Designing a minibinder for a CENP-V/GFA domain-containing protein

The target is a CENP-V/GFA domain-containing protein from Alphaproteobacteria.

Target sequence: MKIEGGCYCKGVRYRAEGEPIMRAECYCRECQYITGGGNLMMIAMPSSGFEITKGAVKDYKRADLPNGVTRQFCPECGTHLFTRAPGFDIAVIIKLGTLDDLSLYGKADSANYVCDAQPYHRLPDDMPRFQKWMHD

Starting binder sequence: GKEEERKLMIKIIREAAYFVLLPPDSDKMFSEDEQRFFINILKRIAKDKGLSTDLINEVEEEMKKLTKAEFFKYLESLK

All structures and effects on binding described here are computed predictions, not laboratory measurements.

1. Q: Binder Arg44, in helix 2, forms a salt bridge with target Asp109 and both packs against and hydrogen-bonds to target Ile21. Binder Ala16 grazes target Phe88, and binder Lys68 has no steady contact. What do A16V, R44Q and K68L do? A: The mutant is predicted to diminish binding, so the starting design remains the parent sequence. It cannot be placed reliably on the target. Losing the salt bridge is a plausible cause.

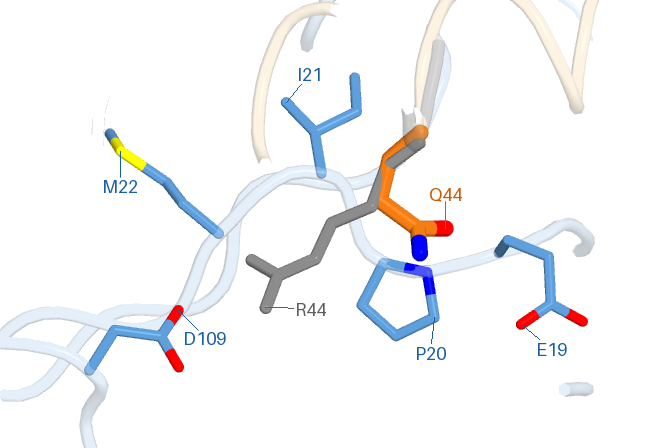
R44Q beside target Glu19, Pro20, Ile21, Met22 and Asp109, with the old side chain gray, the new one orange and target residues blue. These views use one predicted model apiece and draw its polar contacts as dashes; the text counts only contacts that most of the models share.

2. Q: Binder Leu22, in a loop, rests on target His135, while binder Asn40, in helix 2, has no lasting contact. How do L22G and N40L fare? A: The pair is computed to be favorable and enters the parent sequence. Gly22 has no steady partner here, and Leu40 only brushes target Asp109, so the contacts do not explain the gain.

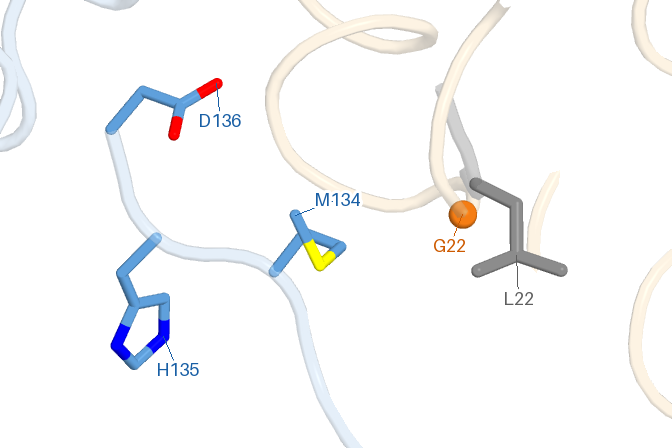
L22G with target Met134, His135 and Asp136.

3. Q: In the binder, Val20 of helix 1 grazes target Trp133, Asp33 of helix 2 lies against target Pro128 and Phe130, and Leu66 has no regular contact. What follows from V20A, D33N and L66M? A: These replacements are predicted to boost binding and are carried forward. Ala20 meets target Met134, Asn33 keeps the same partners, and binder Ile41 shifts from target Met22 to Met134. A smaller residue at 20 may fit more closely, and a neutral amide at 33 may suit its nonpolar neighbors.

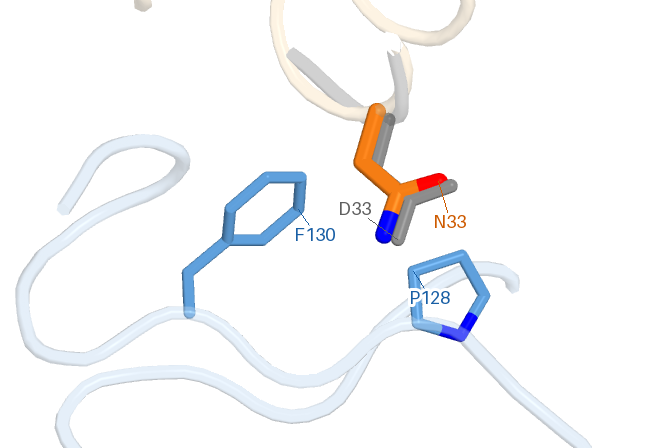
D33N next to target Pro128 and Phe130.

4. Q: Binder Ala16 skims target Phe88, binder Ala20 touches target Met134, and binder Asp48 contacts target Glu19 and Pro46, hydrogen-bonding to the former's backbone. What about A16L, A20S and D48N? A: This mutant is expected to be a weaker binder and is dropped. Leu16 packs against Phe88 and Ser20 retains Met134, but Asn48 loses Pro46. Binder Phe19 also loses target Met22 and its backbone hydrogen bond to target Trp133, suggesting that helix 1 sits less well.

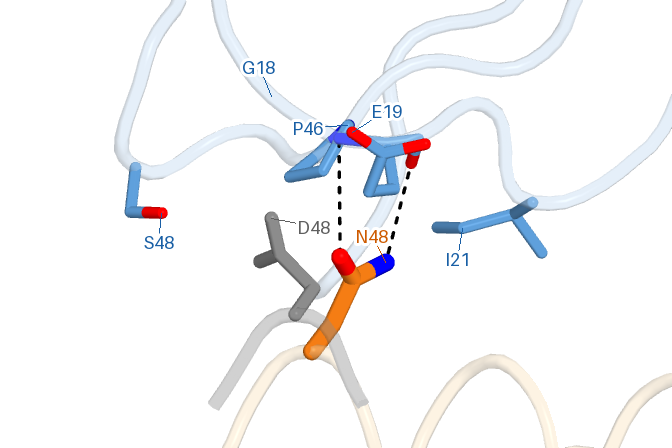
D48N among target Gly18, Glu19, Ile21, Pro46 and Ser48.

5. Q: Binder Phe37, in helix 2, covers target Asp109, Ser110, Phe130 and Met134. Binder Ala20 also touches Met134, while binder Asn57, in helix 3, lacks a steady partner. What is the effect of A20S, F37L and N57D? A: The combination is predicted to be advantageous and becomes the parent sequence. Ser20 keeps Met134, Leu37 gives up only Ser110, and binder Ile41 regains target Met22. The smaller leucine may let helix 2 settle, though its contribution is not isolated.

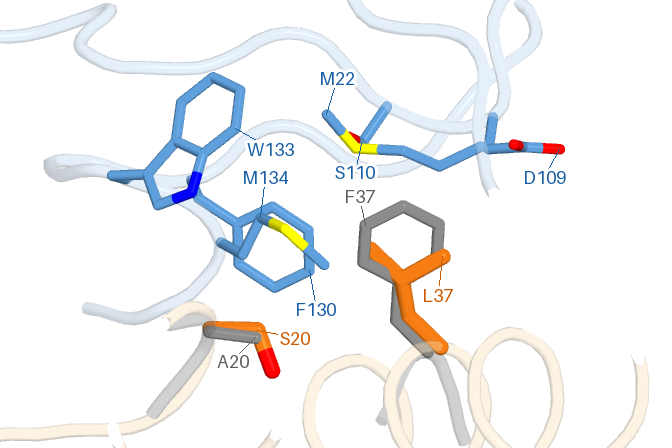
F37L and A20S with target Met22, Asp109, Ser110, Phe130, Trp133 and Met134.

6. Q: Binder Ile41, in helix 2, sits on target Met22 and Met134, binder Ala16 grazes target Phe88, and binder loop residue Asp27 has no steady contact. How do A16L, D27E and I41F compare? A: They are predicted to be tolerated, with no clear change, and the parent sequence stays. Leu16 presses on Phe88 and Phe41 adds target Ile21 and Asp109. Possibly offsetting this, binder Leu37 and Ile45 lose target Met134 and Ile90, respectively.

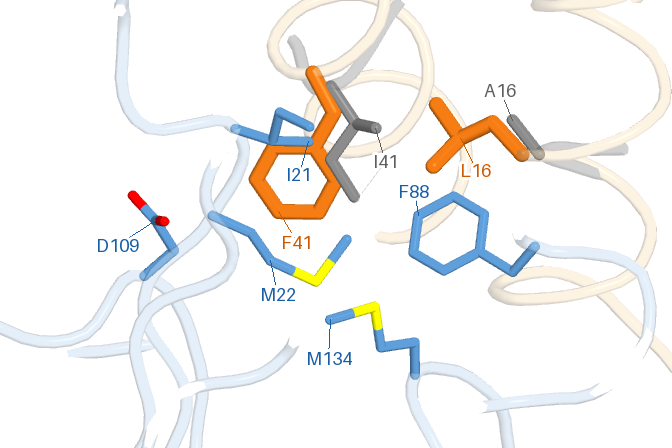
I41F and A16L with target Ile21, Met22, Phe88, Asp109 and Met134.

7. Q: What if only A16L and I41F are made, replacing the alanine near target Phe88 and the isoleucine on target Met22 and Met134? A: Binding is computed to be about the same, and neither is kept. The new side chains find the same partners as in mutant 6, and binder Leu37 again loses Met134. The extra bulk seems to trade one contact for another, and D27E appears to matter little.

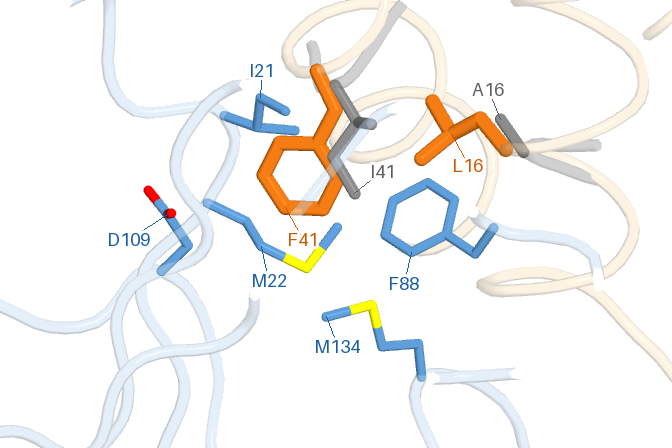
Target Ile21, Met22, Phe88, Asp109 and Met134 around I41F and A16L.

8. Q: Binder Asn33 touches target Pro128 and Phe130. Binder Glu34 lies on target Phe130 and His135 and hydrogen-bonds to the backbone of target Asp136, close to its negative charge. Binder Arg44 links target Ile21 and Asp109. What comes of N33H, E34S and R44L? A: The set is predicted to be severely damaging and is discarded. No dependable bound structure emerges. Removing the long polar side chains at 34 and 44 may cost more than easing the charge repulsion gains.

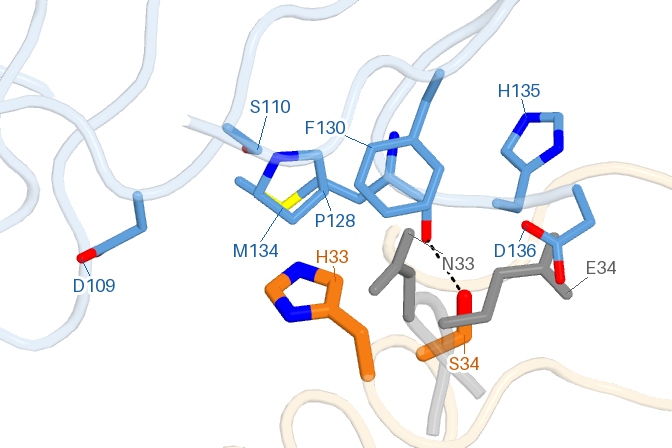
E34S and N33H near target Pro128, Phe130, His135 and Asp136.

9. Q: Binder Phe19, in helix 1, nestles among target Met22, Ala85, Phe88, Ile93 and Trp133, and binder Ser20 touches target Met134. How do F19M and S20N perform? A: They are computed to be unfavorable and are not adopted. Asn20 adds a hydrogen bond to Trp133, but Met19 keeps only Ala85 and Phe88. Methionine probably fills this hydrophobic pocket less fully than an aromatic ring.

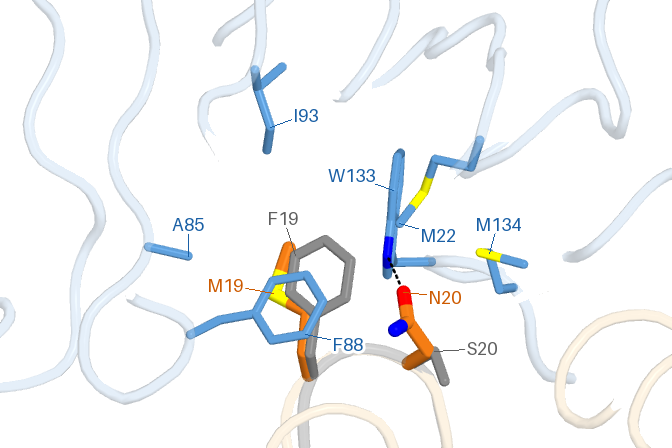
F19M and S20N with target Met22, Ala85, Phe88, Ile93, Trp133 and Met134.

10. Q: Binder Glu15, in helix 1, rests on target Gly87, while binder Ala16 and Leu21 lightly touch target Phe88 and His135, respectively. What happens with E15R, A16L and L21M? A: A much weaker binder is expected, so the parent sequence stands. Arg15 forms a salt bridge with target Asp89, Leu16 meets Phe88, and Met21 makes only glancing contacts. Binder Phe19 loses target Met22, Ile93 and its hydrogen bond to target Trp133, which may outweigh the new charge pair.

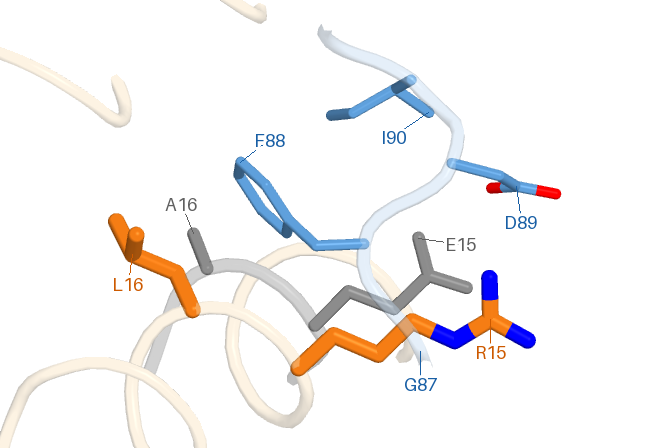
E15R and A16L beside target Gly87, Phe88, Asp89 and Ile90.

11. Q: Binder Glu15 contacts target Gly87, binder Ser20 meets target Met134, and binder Asn33 lies on target Pro128 and Phe130. Where do E15N, S20D and N33Y lead? A: They are predicted to diminish binding sharply and are left behind. The binder's placement is too uncertain to assign contacts. A charge beside Met134 or a bulky ring at 33 could be responsible.

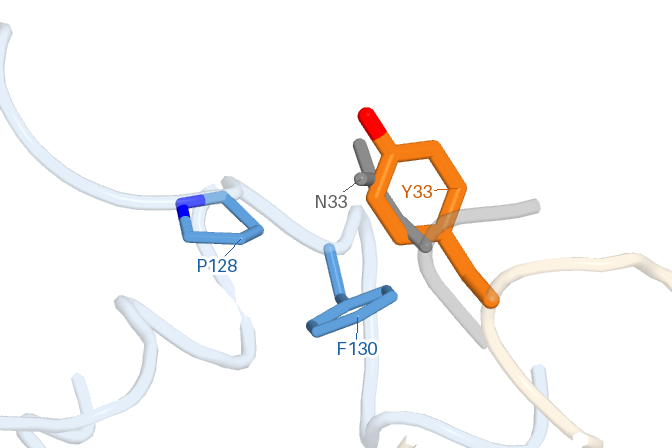
N33Y with target Pro128 and Phe130.

12. Q: Binder Phe19 fills the pocket around target Phe88 and Trp133, and binder Ile41 spans target Met22 and Met134. What do F19W and I41V change? A: The pair is computed to be roughly neutral, and the parent sequence is retained. Trp19 contacts target Met22, Phe88, Trp133 and Met134 but misses target Ala85 and Ile93, while Val41 keeps only Met22. The larger ring may compensate for the shorter valine.

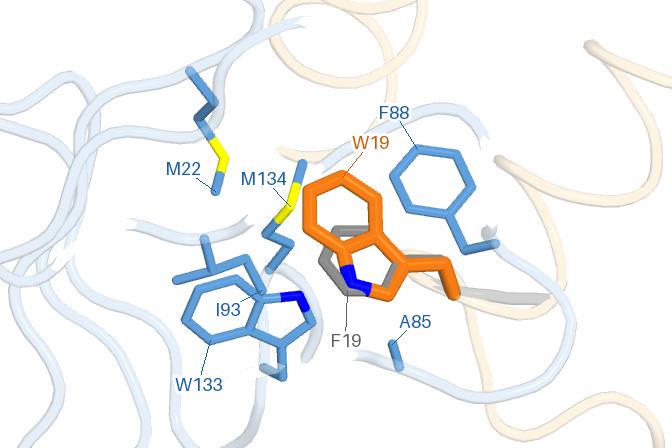
F19W among target Met22, Ala85, Phe88, Ile93, Trp133 and Met134.

13. Q: Along binder helix 2, Glu34 engages target Phe130, His135 and Asp136, Leu40 brushes target Asp109, and Lys47 forms a salt bridge with target Glu19. How do E34S, L40F and K47R fare? A: This mutant is computed to be strongly unfavorable and is set aside. Phe40 leans on Asp109 and Arg47 preserves the salt bridge, but Ser34 exchanges the glutamate's contacts for a hydrogen bond to the backbone of target Met134. Binder Gly22 and Arg44 also lose hydrogen bonds to target His135 and Ile21, respectively. Serine may be too short here, consistent with mutant 8.

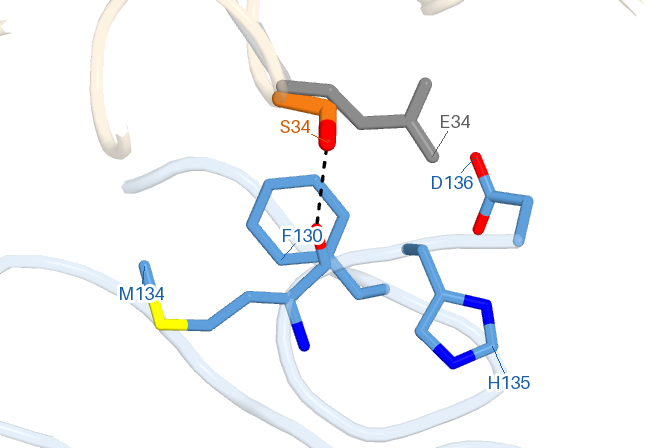
E34S beside target Phe130, Met134, His135 and Asp136.

14. Q: Binder Glu15 touches target Gly87, binder Leu37 sits on target Asp109, Phe130 and Met134, and binder Asp48 engages target Glu19 and Pro46. What results from E15S, L37Y and D48Y? A: Together they are predicted to be highly damaging, and none is kept. Ser15, Tyr37 and Tyr48 hydrogen-bond to target Gly87, Asp109 and Ser48, respectively. However, Tyr37 leaves Phe130 and Met134, and binder Lys47 and Tyr48 both lose Glu19. The tyrosines may push helix 2 out of position.

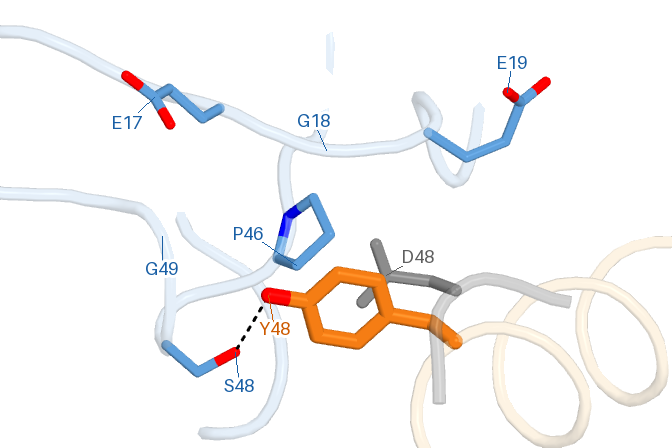
D48Y near target Glu19, Pro46 and Ser48.

15. Q: Binder Ser20 touches target Met134, binder Lys47 pairs with target Glu19, and binder Lys68, in helix 4, now skims target His135 and Asp136. What about S20G, K47I and K68L? A: The mutant is expected to be a weaker binder and is not retained. Gly20 makes only faint contacts, Ile47 touches Glu19 without a salt bridge, and Leu68 has no steady partner. Lost charge pairing and looser packing could both contribute.

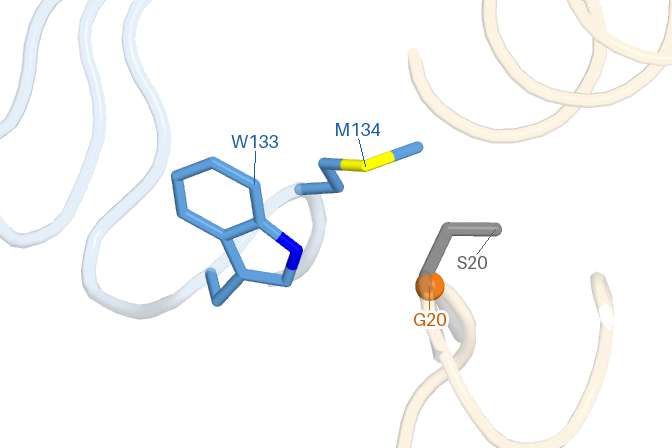
S20G with target Trp133 and Met134.

16. Q: Binder Glu15 rests on target Gly87, and binder Gly22 makes a backbone hydrogen bond to target His135. How do E15R and G22E compare? A: They are predicted to diminish binding, leaving the parent sequence unchanged. Both old contacts survive, Arg15 adds a salt bridge to target Asp89, and Glu22 lies against His135. These contacts do not account for the decline, though the loop may prefer glycine's flexibility.

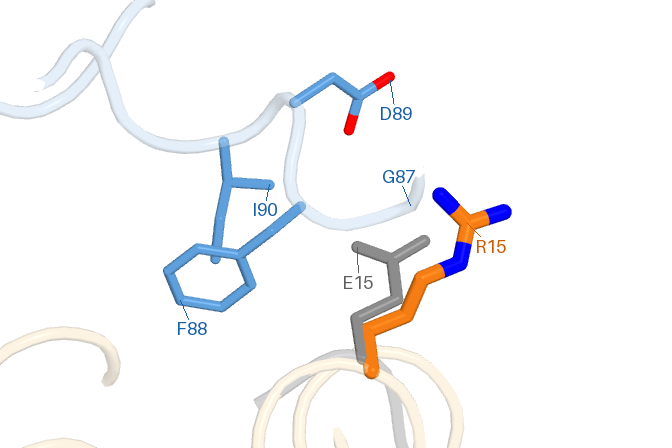
E15R with target Gly87, Phe88, Asp89 and Ile90.

17. Q: Binder Ser20 meets target Met134, binder Gly22 hydrogen-bonds to target His135, and binder Ile45, in helix 2, contacts target Ile21, Phe88 and Ile90. What do S20H, G22S and I45Y do? A: The result is computed to be very unfavorable and is not carried forward. Ser22 keeps the hydrogen bond, but Tyr45 retains only Ile90. His20 reaches target Met22, Phe88 and Trp133, while binder Phe19 loses Met22 and its hydrogen bond to Trp133. The two rings may compete for one pocket.

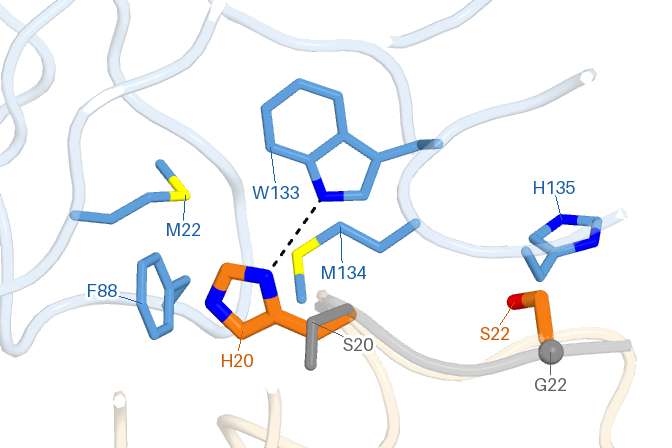
S20H and G22S with target Met22, Phe88, Trp133, Met134 and His135.

The best design overall is mutant 5, which is expected to be a far stronger binder than the starting design. It carries V20S, L22G, D33N, F37L, N40L, N57D and L66M.

Final binder sequence: GKEEERKLMIKIIREAAYFSLGPPDSDKMFSENEQRLFILILKRIAKDKGLSTDLIDEVEEEMKKMTKAEFFKYLESLK

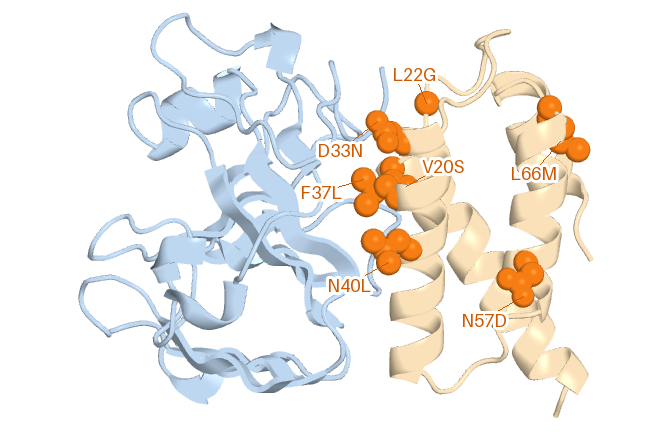
The final complex, with the target pale blue, the binder pale orange and side chains that differ from the start as orange spheres.

For this target, the predictions favor an aromatic residue at binder position 19, in the pocket lined by target Met22, Phe88 and Trp133, supported by aliphatic side chains at binder positions 12, 37, 41 and 45. Position 41 appears to accept some variation in size. They also favor serine or alanine at binder position 20, glycine at 22 and neutral asparagine at 33. Around this core, binder Glu34 reaches the backbone of target Asp136, binder Arg44 pairs with target Asp109, and binder Lys47 and Asp48 engage the side chain and backbone of target Glu19.

The predictions disfavor mutants that strip away those charged side chains, replace binder Glu15, put bulk or charge at binder position 20, or place tyrosine at 33, 37, 45 or 48. Because the replacements come in groups, each preference is an inference. Added contacts look least promising when they dislodge binder Phe19 or the polar anchors of helix 2.